# Tuning a minibinder against a Mut7-C RNase domain protein

The target is a Mut7-C RNase domain-containing protein from a Candidatus Bathyarchaeota archaeon, and the sequence used may cover just one domain. Its binding site combines helices and loops, with hydrophobic patches among charged side chains.

Target sequence: MVRRFLLDGMLGALSRWLRILGFDTLYYVDKDDEELILEAKATGRVLVTRDVELHKRATKHGLKSFLIDSDDTMEQLNEITTKLELNLEPKNTKCPKCNGELRPIEKELVRGFVPPESYEVFNEFWKCEACGAVYWKGSHWDKIQETLNLIDSS

Starting 82-residue minibinder: QNITLEEFLEKYKEFKAQAIEAAENEDIEELEELAEEFADLAFFAMQVFDDLNLSDEEWDEFSWASNEADSRFLYYIRELSQ

Predicted starting complex, target first:
Amino acid sequence: MVRRFLLDGMLGALSRWLRILGFDTLYYVDKDDEELILEAKATGRVLVTRDVELHKRATKHGLKSFLIDSDDTMEQLNEITTKLELNLEPKNTKCPKCNGELRPIEKELVRGFVPPESYEVFNEFWKCEACGAVYWKGSHWDKIQETLNLIDSS
Amino acid sequence: QNITLEEFLEKYKEFKAQAIEAAENEDIEELEELAEEFADLAFFAMQVFDDLNLSDEEWDEFSWASNEADSRFLYYIRELSQ
Repeated sequence: MVRRFLLDGMLGALSRWLRILGFDTLYYVDKDDEELILEAKATGRVLVTRDVELHKRATKHGLKSFLIDSDDTMEQLNEITTKLELNLEPKNTKCPKCNGELRPIEKELVRGFVPPESYEVFNEFWKCEACGAVYWKGSHWDKIQETLNLIDSS
Repeated sequence: QNITLEEFLEKYKEFKAQAIEAAENEDIEELEELAEEFADLAFFAMQVFDDLNLSDEEWDEFSWASNEADSRFLYYIRELSQ
């Protein structure tokens, strides 16, 4: 079953990582607990929070809820991926910035929208259908892989 | 450890200047060392900034600087390795 998430405002970094792993992840800085519960109810998403009271309220309403114990992002990622048995393979399918869909884009179409050196060095690009952000597998991608390997080996 | 966007952008300018100088000196080893150091710095900075609720403009500024320097290192290394 494909998991979809709703994260509270304390979990911005975790939301980016879940999107990097390819999961549909909504994240809101300014929603209060009632708004988050209503959104989780409307969408059927797994609510992810470090707030024990929010977790209890969501559970009382019969909603899917995951309580994060740690305040460290890598420990949070390890906790949720282990307990929900999530694949740790990074993907270029969800936009880390806005949660939009990423699609391959022809290299010629990104000219002028990426640094010239990026255009010269790389041949594969992805573009977000929602916000228009362009991505490629640079050194950042290598760091993502290294980080995920450390989690997998722990 | 912490870093502000202003501090990161100053580091970006320093790394960019060092990249240009190393490329002019055809110093591939220095370029490779600088590239790894910058990649580590940019990755660390991104993790710090994820918790700071930067504006879209601030994120765009960080993203452009991070990607520009990273790609500049890779470009110089490729050109000198031909």

The binder meets this site with its second and third helices. All structures and binding outcomes here are computed, and none has been checked by experiment. Each variant is compared with the parent, the best design so far.

## 1. F43R

Binder F43, on helix 2, rests against target W17, H140, K143 and I144. Does F43R push predicted affinity up or down?

Result: Down. Arginine only grazes target K143 and E146, suggesting that this patch needs a hydrophobic partner.

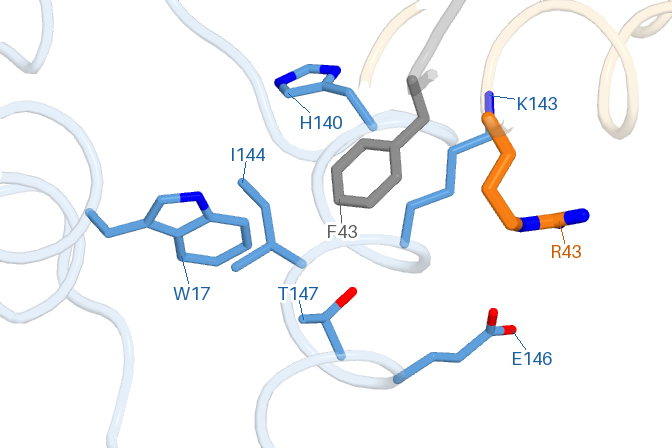
F43R, with the old side chain in gray, the new in orange, and target residues including W17, K143 and I144 in blue. Dashes in these pictures mark polar contacts in a single prediction; only those that persist from model to model count as bonds in the text.

## 2. E36D

Binder E36, on helix 2, forms a salt bridge with target K143. What would you anticipate from E36D?

Result: Essentially no predicted change, so the parent stays. The shorter acid still reaches K143, which probably explains the tolerance.

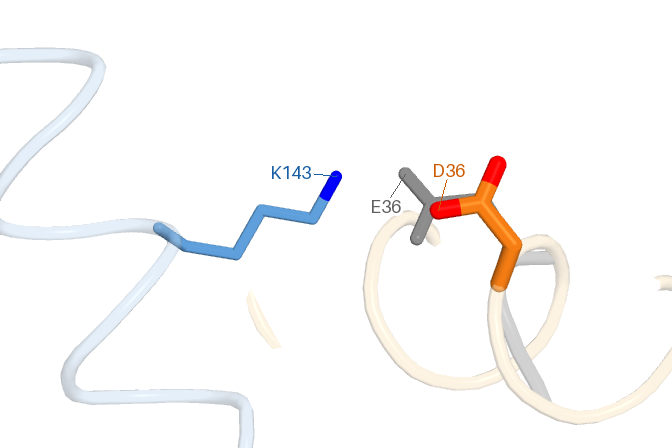
E36D beside target K143.

## 3. A39Y

Binder A39, on helix 2, lightly brushes target S139 and K143. Does A39Y favor or disfavor binding?

Result: It strongly disfavors predicted binding. The binder can no longer be placed reliably, perhaps because tyrosine overfills the gap.

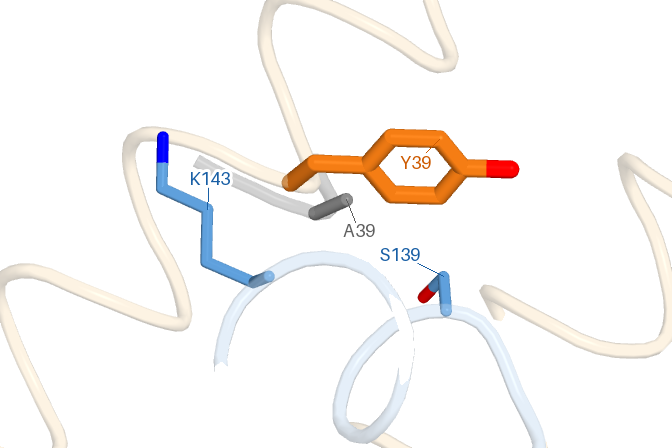
A39Y with target S139 and K143.

## 4. L74K

On helix 3, binder L74 lies against target V121 and F122. Will L74K raise or lower affinity?

Result: Predicted affinity rises, and this variant becomes the parent. Lysine keeps that packing and adds a hydrogen bond to target S139. Its long carbon chain seems to stand in for leucine while delivering a polar tip.

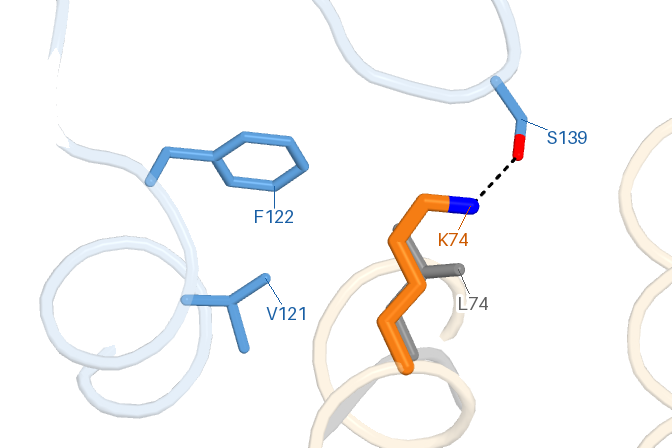
L74K with target V121, F122 and S139.

## 5. S71D

Binder S71, on helix 3, sits against target E117 and S118, hydrogen bonding to the latter. What would you expect from S71D?

Result: A steep predicted decline, with no dependable binding pose. A larger, negative side chain may crowd this spot and repel E117.

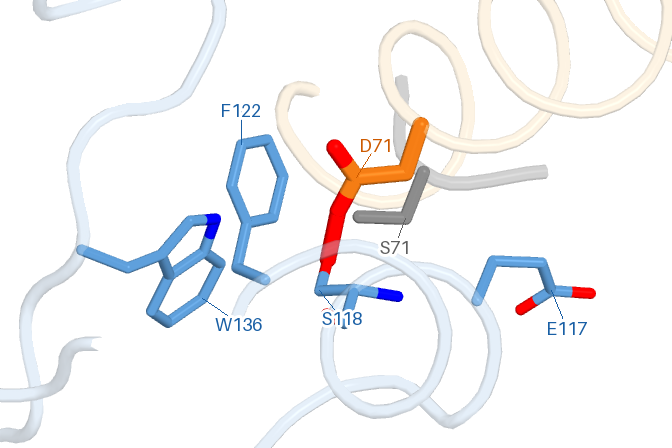
S71D among target E117, S118, F122 and W136.

## 6. R78H

Late in helix 3, binder R78 hydrogen bonds to the backbone of target E120. Does R78H help or hinder?

Result: It greatly hinders modelled binding. Histidine makes no lasting contact with the target, probably because it lacks arginine's reach.

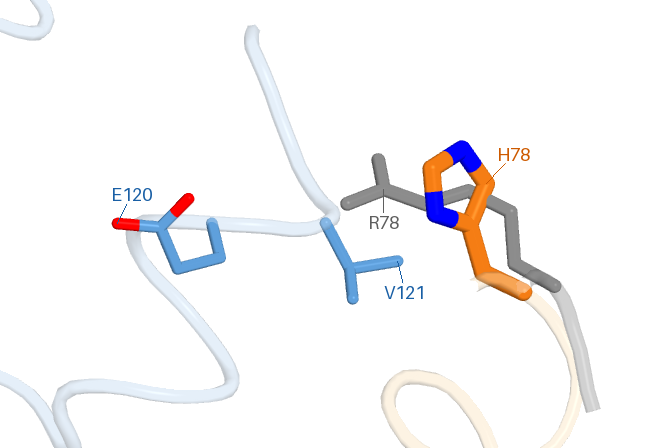
R78H near target E120 and V121.

## 7. D60F

Binder D60, on helix 3, forms a salt bridge with target K97. Does D60F move affinity up or down?

Result: Far down, in the prediction. Phenylalanine finds no stable partner, and binder D56 pairs with K97 instead. An exposed hydrophobic ring may be costly, but the contacts alone do not explain so large a drop.

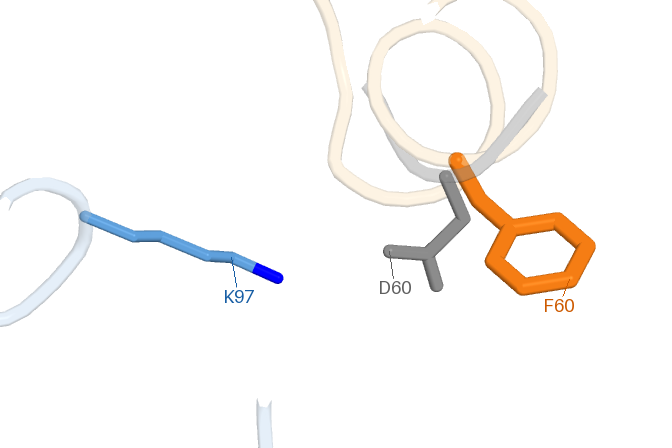
D60F beside target K97.

## 8. K74N

Binder K74 lies along target V121 and F122 and hydrogen bonds to S139. What happens if you try K74N?

Result: Predicted binding falls sharply, and no convincing pose emerges. Asparagine is polar too, but likely too short to provide the packing that leucine and lysine share.

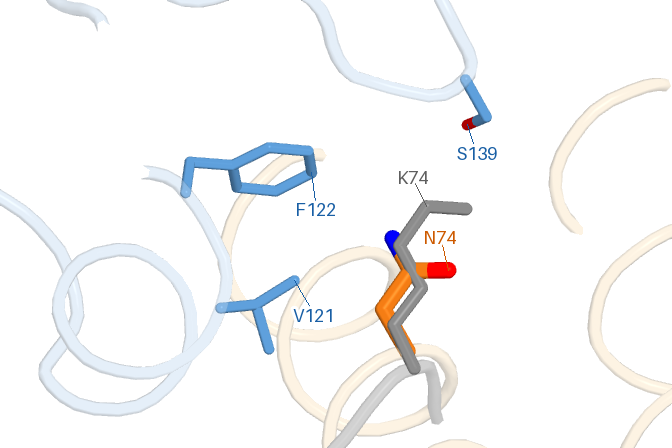
K74N with target V121, F122 and S139.

## 9. Q47D/S71G/Y75L

Binder Q47, on helix 2, has no consistent target contact. On helix 3, S71 touches target E117 and S118, while Y75 covers target E117, E120 and V121. Does Q47D/S71G/Y75L favor or disfavor binding?

Result: It favors predicted binding, and all three mutations enter the parent. D47 grazes target A13 and T73, G71 makes only light contact, and L75 keeps tyrosine's partners.

Binder N67 gains packing with target P115 and a backbone hydrogen bond to S118, and binder R78 gains a salt bridge to target E120, though D60 loses its own. Smaller side chains may let helix 3 settle better, but no single mutation can be credited.

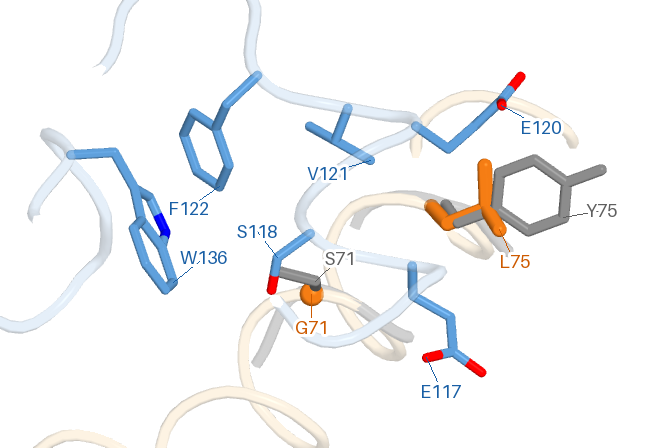
Y75L and S71G with target residues including E117, S118, E120 and V121.

## 10. A39M/F43L/N67T

Binder A39 skims target S139 and K143, binder F43 meets target W17, K143 and I144, and binder N67 contacts target P115, S118 and W136. Does A39M/F43L/N67T send affinity up or down?

Result: Predicted affinity goes down. M39 presses against target S139 and H140, but L43 loses W17 and I144, and T67 loses P115. The lost packing may outweigh the gain, although the individual effects cannot be separated.

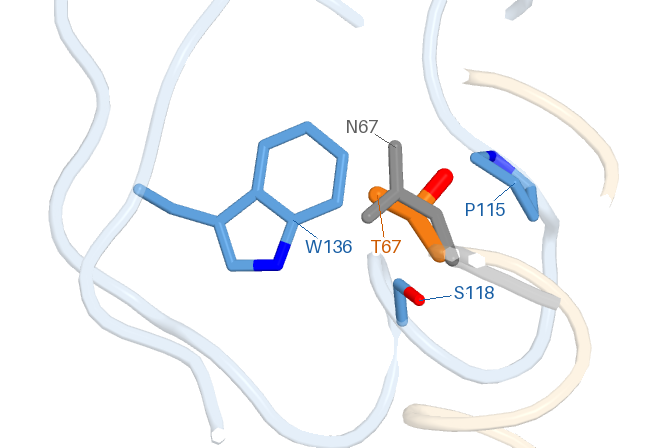
N67T with target P115, S118 and W136.

## 11. M46R

Binder M46, on helix 2, leans on target R16. What outcome would you anticipate for M46R?

Result: Essentially no predicted change, and M46 stays. Arginine still lies against R16, and binder D60 regains its salt bridge. Together these may offset the repulsion between neighboring positive charges.

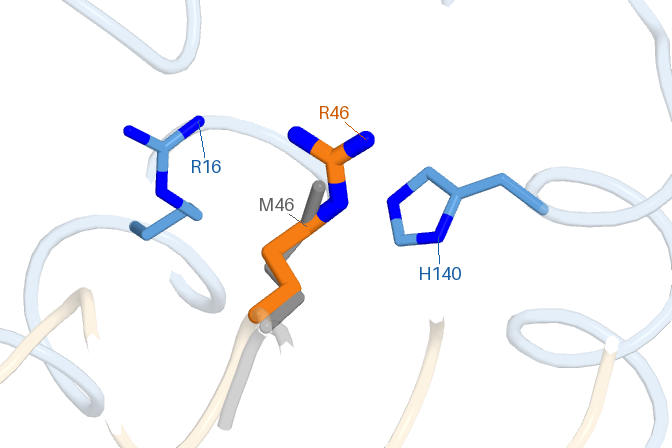
M46R near target R16 and H140.

## 12. N67D

Binder N67, midway along helix 3, touches target P115 and W136, and its backbone hydrogen bonds to S118. Does N67D help or hurt?

Result: Neither, by prediction, so N67 stays. Aspartate preserves these contacts, and the binder's D60 bridge returns. Shape may matter more than charge here.

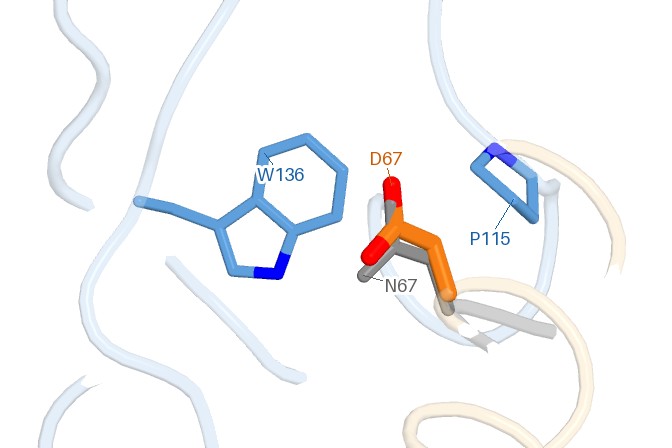
N67D with target P115 and W136.

## 13. D56W

Early in helix 3, binder D56 only just reaches target K97. Will D56W raise or lower predicted affinity?

Result: Neither, it seems, and the parent is unchanged. Tryptophan settles against target K97 and C131, and the binder's D60 bridge reappears. Extra packing at this edge apparently adds little.

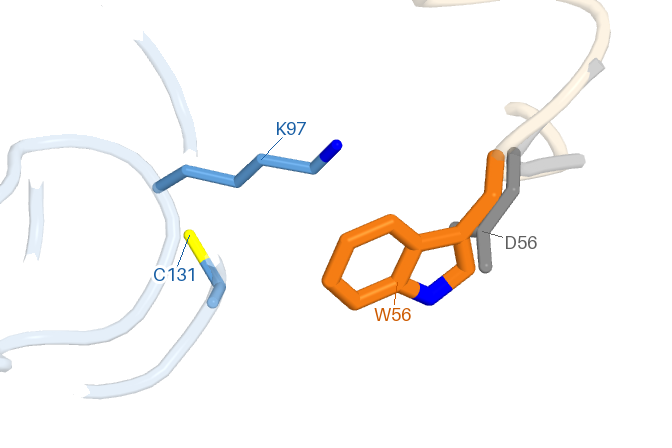
D56W with target K97 and C131.

## 14. D70Y

Binder D70, on helix 3, hydrogen bonds to the side chain and backbone of target S139. What would you expect from D70Y?

Result: A large predicted decline. Tyrosine contacts target F122, G138 and S139, but those hydrogen bonds vanish, and binder K74 loses its hold on F122 and S139. The ring appears to disrupt a polar network that packing cannot replace.

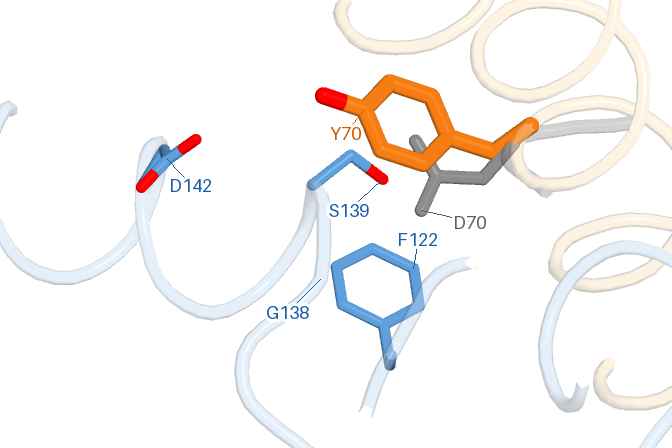
D70Y among target F122, G138, S139 and D142.

## 15. D51N

Binder D51, late in helix 2, hydrogen bonds to the backbone of target A13. Does D51N favor or disfavor binding?

Result: It favors predicted binding and joins the parent. N51 bonds to the backbone of target G12 and A13 and nestles against A13. Binder W59 also meets target R16 and K97, and the D60 bridge returns. An amide both donates and accepts hydrogen bonds, which may suit this backbone better.

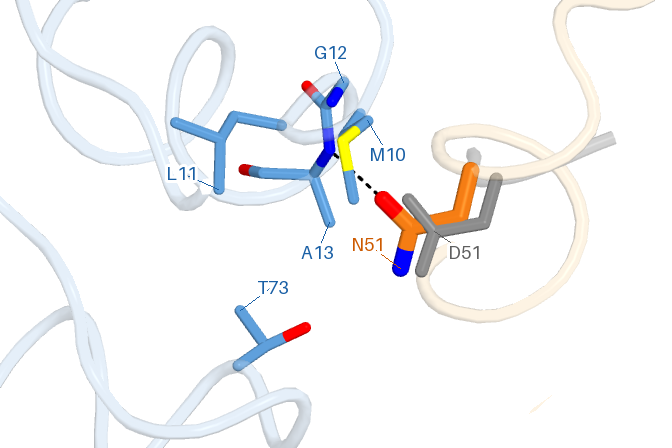
D51N with target residues including G12, A13 and T73.

## 16. D40N

Binder D40, on helix 2, forms a salt bridge with target K143. Does D40N push predicted affinity up or down?

Result: Neither direction, it seems, so D40 stays. Asparagine hydrogen bonds to K143, which may suffice while binder E36 supplies a negative charge.

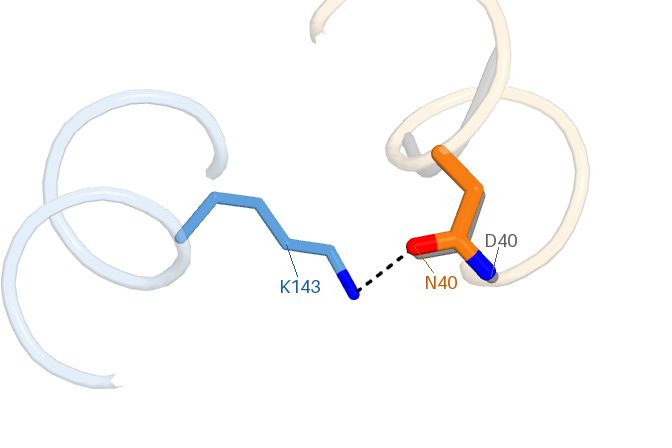
D40N beside target K143.

## 17. D50E

Binder D50, on helix 2, fits against target A13 and forms a salt bridge with R16. What happens if you try D50E?

Result: Predicted binding declines. Glutamate keeps those contacts, but binder M46 loses its packing on R16, and binder N51 and N53 lose hydrogen bonds to target G12 and Y27, respectively. The extra length may nudge these neighbors away.

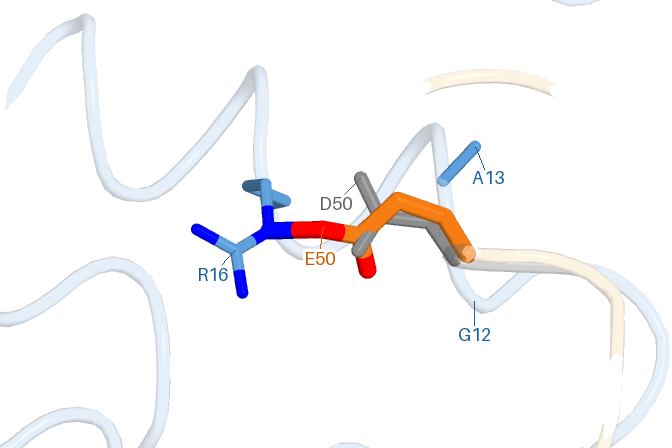
D50E with target G12, A13 and R16.

## 18. E36P/N53V/E68K

Binder E36 pairs with target K143. In a binder loop, N53 hydrogen bonds to target Y27 and touches V29, while helix 3's E68 rests on target P115 near E117. Does E36P/N53V/E68K help or hinder?

Result: It severely hinders predicted binding, leaving no trustworthy pose. Proline may distort helix 2, and valine's side chain cannot hydrogen bond, but the cause cannot be assigned to one mutation.

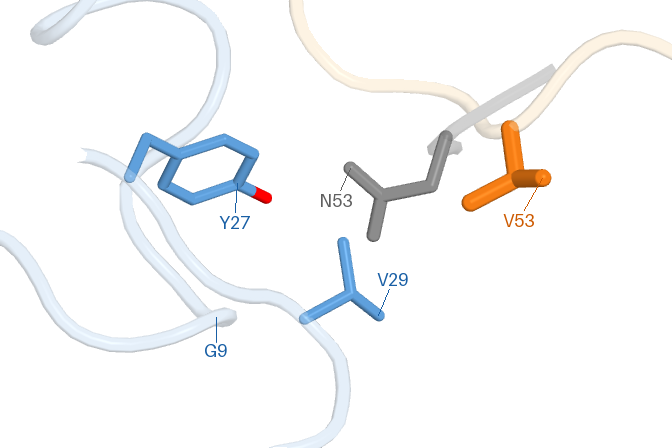
N53V, with the variant laid onto the parent's pose, near target G9, Y27 and V29.

## What this target wants

The best design carries Q47D/D51N/S71G/L74K/Y75L. It is predicted to bind far better than the start, with a confidently modelled interface.

Final sequence: QNITLEEFLEKYKEFKAQAIEAAENEDIEELEELAEEFADLAFFAMDVFDNLNLSDEEWDEFSWASNEADGRFKLYIRELSQ

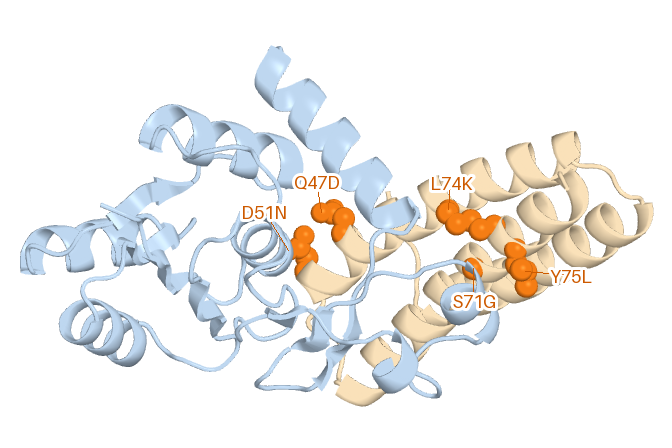
The final complex, with the target in pale blue, the binder in pale orange and side chains that differ from the start as orange spheres.

On binder helix 2, the predictions favor a hydrophobic ring at 43 against target W17 and I144, a short acid at 50 beside target R16, and an amide at 51 for the target backbone at G12 and A13. The partners of target K143 are more forgiving, accepting aspartate at 36 or asparagine at 40.

On helix 3, they favor aspartate at 60 and 70, facing target K97 and S139. Long, basic side chains suit 74 and 78, with lysine spanning target V121, F122 and S139, and arginine reaching E120. Aspartate at 47, glycine at 71 and leucine at 75 are supported only as a set.

The predictions argue against bulky rings at binder positions 39, 60 and 70, an acid at 71, a longer acid at 50, and short polar replacements at 74 or 78.